The target is a pyrophosphorylase from Frankia, with this sequence: MARVVSTDTARDAIGRMQQIINSGLSQEIQNLEREGQLLSDPNNWDGGLAVQFRADIWPQTKTALDNAVTQLGALQQKVSQINTDIMNAGGN

We start from this minibinder: MASSSSSSKKKKGDSDAIRFFRRLFKLAMKMIEELLELLRENDDDDGEIIEKLEESLAQLRRNYFKMKAA

Backbone model:
């Protein structure tokens, strides 16, 4: 045990991170990706602004959203490991 | 007004597309900002995750302003 982390501090951080994840952040990102793809289809939305969106705005936005999803996955793994360590130590 | 109709599917107008995109975009940015706040409060050394989320947030904000200015 090279580093001591307070169990109460770790539990509070896990709870708040879980609340953000469970409050629908991943779902909101998926909604944005779905709607952005639909708006990139000229059969759904067309015109000068729509061209700017699908040519410039949406590709950059999708890259940023994909990165955020990757980081959410990494965070979920860390939270799951911390929660497991707390349970093994007998904390509830 | 009775301008809206249940008859046929049509392309989205700019106003509807912008309003919908802005709303989802704003919610996603707010939630990422809240997550970053928690990560910075944590004693964990997650600098790379924080940096990449900050990059995503910055890009989302730039694109939000492009849509808002239109």
């Amino acid at each position: 045990m090279a580093r001591v982390v307070s169990t109460d501090t770790a539990r509070d951080a896990i709870g708040r991170m879980q609340q953000i994840i469970n409050s629908g952040l991943s779902q909101e990102i998926q909604n944005l990706e779905r709607e952005g793809q639909l708006l990139s289809d000229p059969n759904n939305w067309d015109g000068g602004l729509a061209v700017q969106f699908r040519a410039d705005i949406w590709p950059q936005t999708k890259t940023a959203l994909d990165n955020a999803v990757t980081q959410l996955g990494a965070l979920q793994q860390k939270v799951s490991q911390i929660n497991t360590d707390i349970m093994n130590a007998g904390g509830n | 007004m009775a301008s809206s109709s249940s008859s046929s599917k049509k392309k989205k107008g700019d106003s509807d597309a912008i309003r919908f995109f802005r709303r989802l975009f704003k919610l996603a940015m707010k939630m990422i900002e809240e997550l970053l706040e928690l990560l910075r409060e944590n004693d964990d050394d997650d600098g790379e995750i924080i940096e990449k989320l900050e990059e995503s947030l910055a890009q989302l904000r730039r694109n939000y302003f492009k849509m808002k200015a239109a």

Every structure and outcome that follows is computed, judged at a predicted interface rather than measured.

Our first candidate is F21T, and according to the structural model, it sharply decreases binding to the target. The binder's Phe21, on the first helix, rests against the target's Leu32 and Phe53. With threonine there, no reliable complex emerges, perhaps because this design depends on the ring's hydrophobic surface. The starting design remains the template, our best design so far.

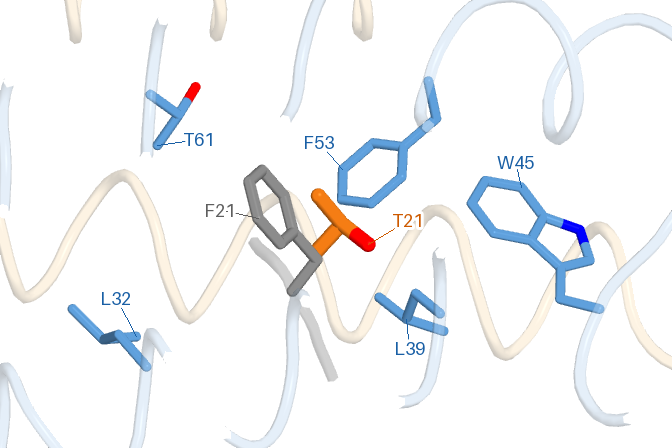
Here is F21T, with the old side chain gray, the new one orange, and target residues including Leu32 and Phe53 blue. Throughout, dashed lines are the polar contacts of just the one model drawn; the text counts only contacts that most of the models share.

Next comes F20Y, and the predicted outcome is a more stable complex. Position 20, on the binder's first helix, lies against the target's Glu35 with either ring. Tyrosine's hydroxyl may suit that polar neighbor, though no new hydrogen bond appears. Nearby, binder Ile18 gains target Trp45 and binder Phe21 gains target Glu35 and Gly36, while farther off binder Asn63 loses target Ile57. F20Y joins the template.

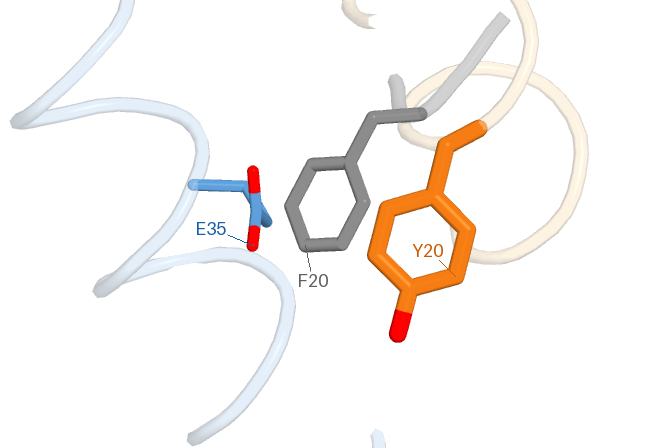
F20Y is shown beside the target's Glu35.

In silico, A28F should lower affinity for the target. The binder's Ala28, midway along the first helix, only grazes target Leu25, Glu28 and Leu32. Phenylalanine engages all of them and reaches target Ile29, Leu65 and Ala68 too. The added contacts don't explain the loss, though the ring may be too bulky to sit comfortably.

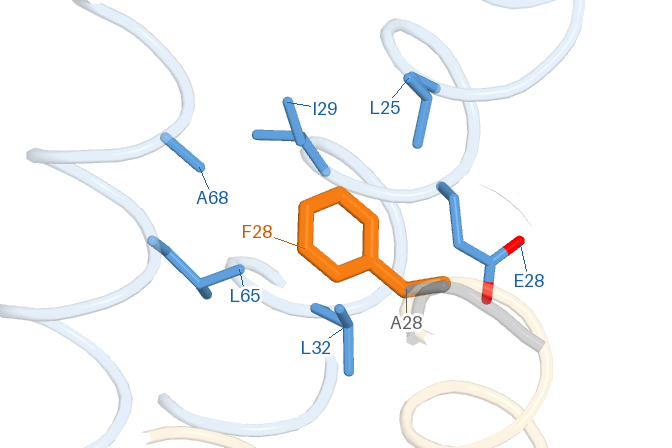
A28F appears among target Leu25, Glu28, Ile29, Leu32, Leu65 and Ala68.

According to the structural model, A28I+N63Q increases binding. The binder's Ile28 settles against target Leu25, Glu28, Ile29 and Leu32, plausibly filling space that alanine leaves empty without the bulk of a ring. On the second helix, binder position 63 trades a hydrogen bond to target Thr61 for contact with target Ile57 and Gln60. We can't divide the credit, and both edits enter the template.

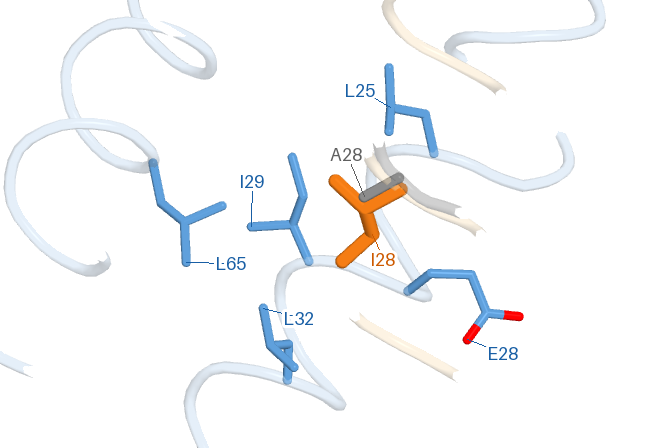
A28I is drawn with target Leu25, Glu28, Ile29 and Leu32.

For I49F+Q63Y, the computed outcome is a less stable complex. Both edits lie on the binder's second helix, where Phe49 simply keeps isoleucine's contact with target Ala74. Binder Tyr63 hydrogen-bonds to target Gln60 but lets go of Ile57. Between them, binder Leu53 loses target Ala68 and Gln71, and binder Ser56 loses its hydrogen bond to the backbone of target Ala64. Despite gains on the first helix, the larger rings may unseat the second.

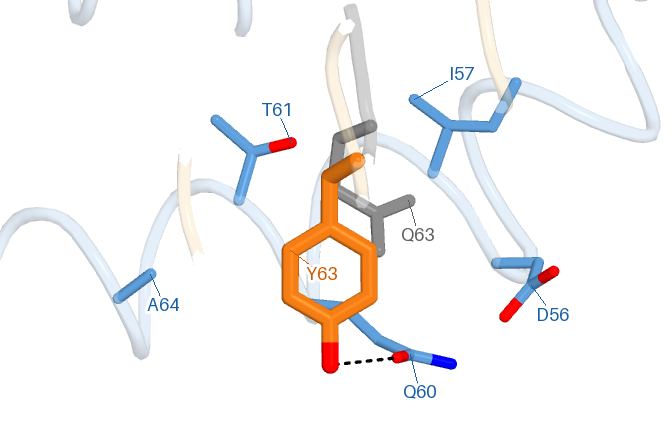
Q63Y is shown with target Ile57, Gln60 and Thr61.

In silico, S3N+Q59I should leave affinity about the same. Binder position 3 sits in a loop, with no lasting hold on the target either way. On the second helix, binder position 59 swaps its hydrogen bond to target Gln60 for packing against it, and keeps target Ala64. That hydrogen bond looks dispensable, but the template stays as it is.

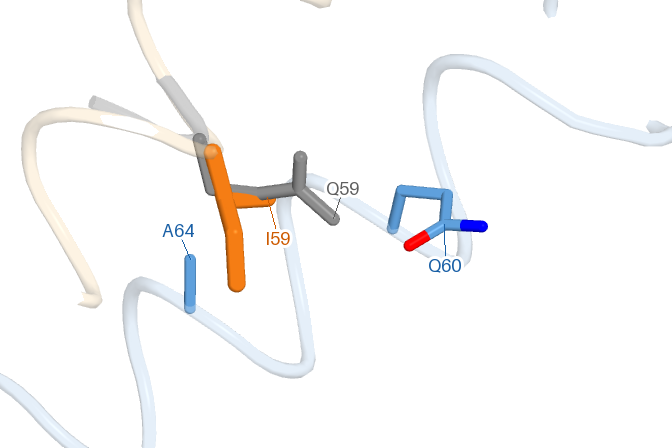
Q59I appears beside target Gln60 and Ala64.

The structural model has L24F+I28L decreasing binding. On the first helix, binder Phe24 keeps target Asn31 but exchanges Leu32 for Glu35, which binder Tyr20 no longer touches. Binder Leu28 keeps target Leu25 and Ile29 but loses Glu28 and Leu32. Both edited positions thus give up the target's Leu32, a plausible cause, although neither edit can be blamed alone.

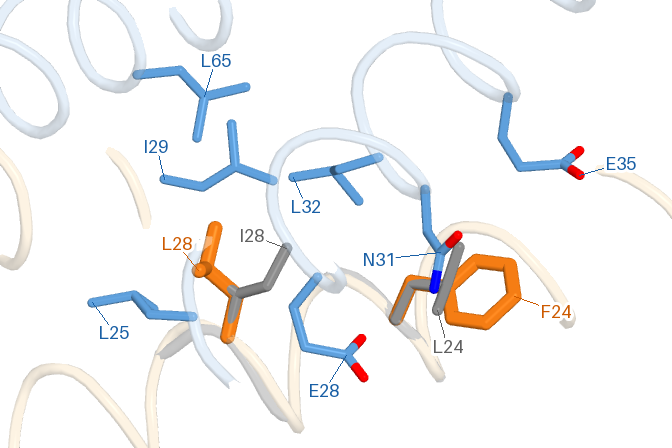
L24F+I28L is drawn with target Leu25, Ile29, Asn31, Leu32 and Glu35.

The predicted outcome of M31D is an essentially unchanged complex stability. The binder's Met31, on the first helix, lies over target Gly24 and Leu25. Aspartate touches target Ile20 and Leu25, and brings its negative charge close to target Glu28. We might expect repulsion to cost something, yet no net penalty shows. The template keeps methionine.

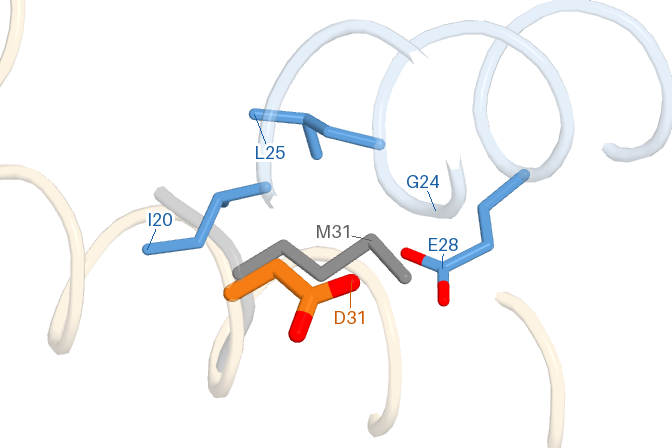
M31D is shown with target Ile20, Gly24, Leu25 and Glu28.

In silico, M31R+Q59I should not appreciably alter affinity. Binder Arg31 also touches target Ile20 and Leu25, and it forms a salt bridge with target Glu28. Binder Ile59 again replaces the hydrogen bond to target Gln60 with packing. Opposite charges at position 31 fare alike, which suggests that charge matters little there, and neither edit is kept.

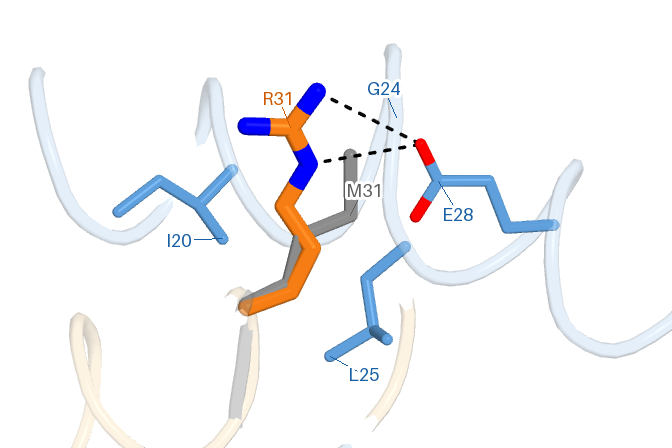
M31R appears among target Ile20, Gly24, Leu25 and Glu28.

According to the structural model, D14A+F21T increases binding. At the start of the first helix, binder Asp14 only brushes target Asn44 and Trp45, whereas alanine sits against the tryptophan, a reasonable partner for a nonpolar methyl group. Binder Thr21 keeps target Leu39 but surrenders phenylalanine's contacts with target Leu32, Glu35, Gly36, Phe53 and Trp58. Binder Ala17 also picks up target Leu39.

Remember that F21T alone does very badly in the starting design. Here it has both a companion edit and a different template, so we can't say which makes the difference, and the contacts don't fully explain the gain. Both edits are carried forward.

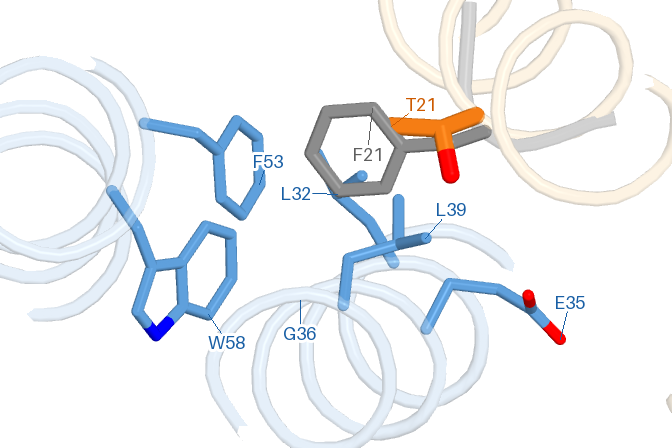
F21T is drawn with target Leu32, Glu35, Gly36, Leu39, Phe53 and Trp58.

For E34L+L53R, the modelled outcome is a greatly destabilized complex. In the template, binder Glu34 on the first helix forms a salt bridge with target Arg16, and binder Leu53 on the second lies against target Ala68 and Gln71. This candidate has no dependable bound arrangement. Removing the salt bridge could be responsible, as could putting a long, charged side chain into a packed site.

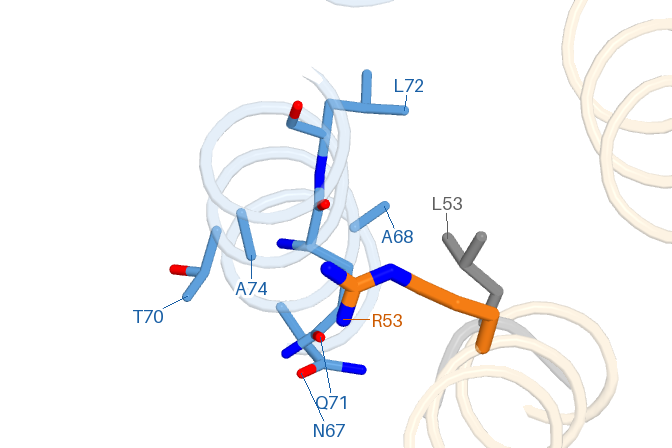
L53R is laid onto the template's pose, near target Ala68, Gln71 and Leu72.

In silico, I28M should lower affinity severely. The binder's Ile28 nestles among target Leu25, Glu28, Ile29 and Leu32, and with methionine the binder can't be placed with confidence. Since this is a lone edit, we can infer that hydrophobicity is not enough here. Isoleucine's compact, branched shape probably matters.

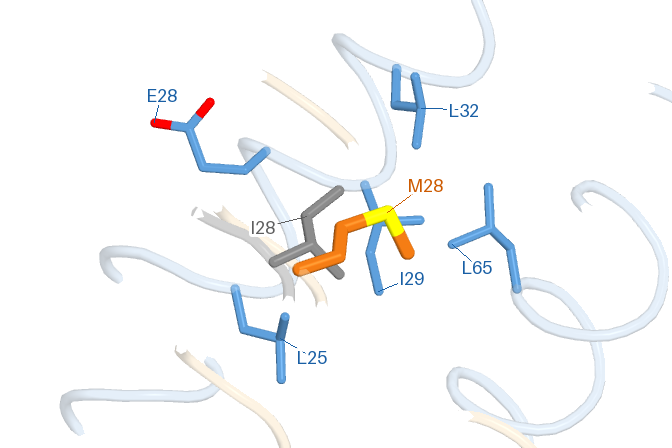
I28M is overlaid on the template's pose, among target Leu25, Glu28, Ile29 and Leu32.

According to the structural model, A17G+M31D leaves binding largely unaffected. On the first helix, binder Ala17 leans on target Leu39, while glycine only skims that residue and target Glu35. Binder Asp31 again touches target Ile20 and Leu25, close to the like charge of Glu28, and binder Leu35 shifts from target Leu75 to Ile20. Both edits seem tolerated, but the template is retained.

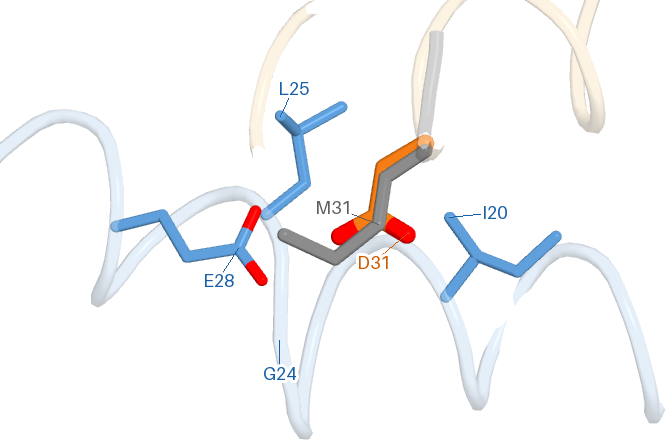
M31D is seen beside target Ile20, Gly24, Leu25 and Glu28.

The computed outcome of A17G+Q59T is a complex about as stable as before. Binder Gly17 again loosens the contact with target Leu39. Binder Thr59 stays against target Gln60 and Ala64 without glutamine's hydrogen bond, a further sign that this bond contributes little. We keep the template.

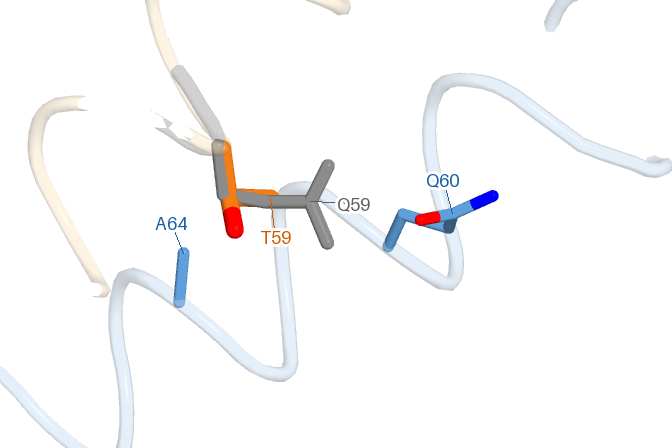
Q59T is shown with target Gln60 and Ala64.

In silico, A17N+K52F should lower affinity drastically. In the template, binder Ala17 meets target Leu39, while binder Lys52, on the second helix, lies along target Gln71 and makes a backbone hydrogen bond to target Asn67. The candidate gives no trustworthy complex to inspect. Asparagine may be too large or polar beside the leucine, or phenylalanine may suit lysine's polar neighbors poorly.

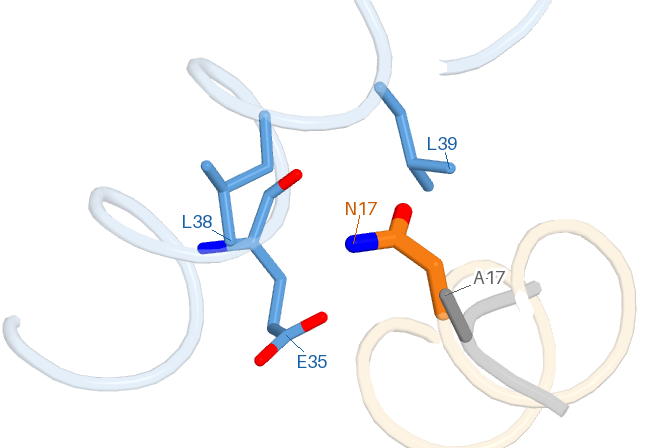
A17N is placed on the template's pose, beside target Glu35, Leu38 and Leu39.

The structural model has L24M+E34L greatly decreasing binding. These edits replace binder Leu24, which contacts target Asn31 and Leu32, and binder Glu34, the partner of target Arg16. No convincing docked structure results. Both candidates containing E34L fare very badly, which points toward the salt bridge, but neither isolates that edit.

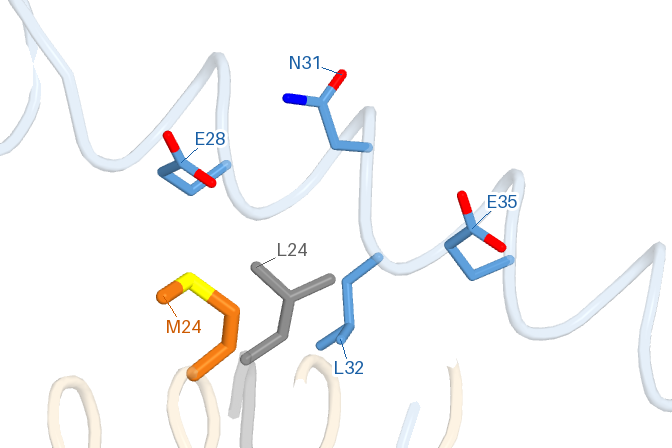
L24M appears with target Glu28, Asn31, Leu32 and Glu35.

For L60W, the predicted outcome is a far less stable complex. The binder's Leu60, on the second helix, fits against target Ala64 and Leu65. With tryptophan, the binder's placement becomes uncertain, probably because the large ring finds no room against the target helix.

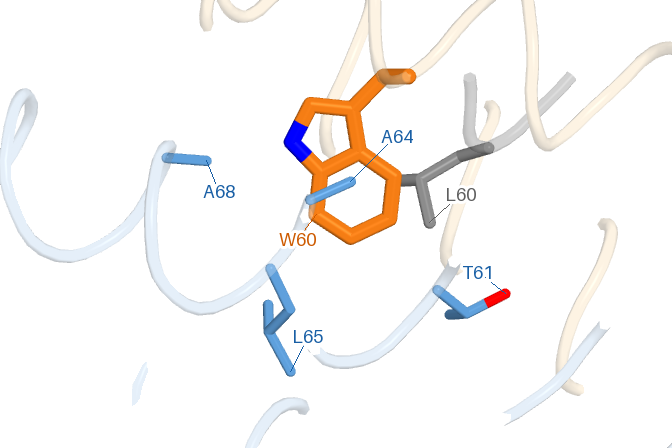
L60W is drawn with target Thr61, Ala64, Leu65 and Ala68.

That leaves D14A+F20Y+F21T+A28I+N63Q as the best design overall. Its interface is confidently modelled, and it is predicted to bind far better than the starting design.

Here is its sequence: MASSSSSSKKKKGASDAIRYTRRLFKLIMKMIEELLELLRENDDDDGEIIEKLEESLAQLRRQYFKMKAA

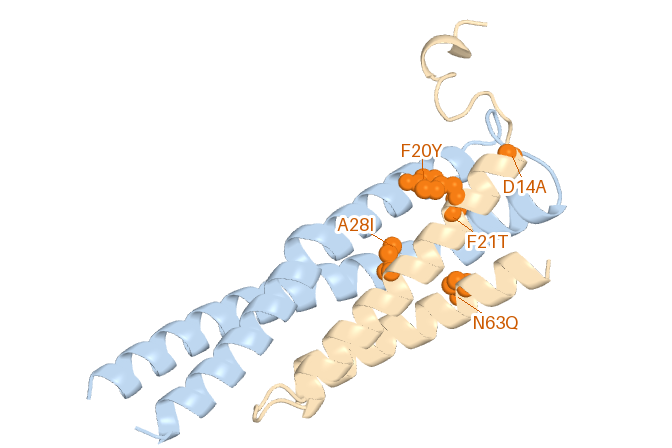
The whole final complex shows the target in pale blue, the binder in pale orange, and side chains that differ from the start as orange spheres.

So what does this target want from a binder? The predictions favor two helices with a closely fitted hydrophobic face. On the first, they favor isoleucine at binder position 28, against target Leu25, Ile29 and Leu32, with binder Leu24 and Phe25 also covering Leu32. Farther along, binder Leu35 and Leu39 meet target Met17 and Leu75. Tyrosine is preferred at binder position 20, beside target Glu35. Small binder residues at 14 and 21, against target Trp45 and Leu39, are favored as a pair in the improved template, although threonine at 21 alone does poorly in the starting design.

On the second helix, the favored design keeps binder Leu53 and Leu60 against target Ala68, Ala64 and Leu65, and puts binder Gln63 against target Ile57 and Gln60. The salt bridge from binder Glu34 to target Arg16 looks worth preserving, as does binder Lys52, though both lessons come from paired edits. Binder positions 31 and 59 accept varied chemistry without predicted gain. Above all, the predictions argue against phenylalanine or methionine at binder position 28, against tryptophan at 60, and, less certainly, against larger rings at 24, 49 and 63, asparagine at 17 or arginine at 53.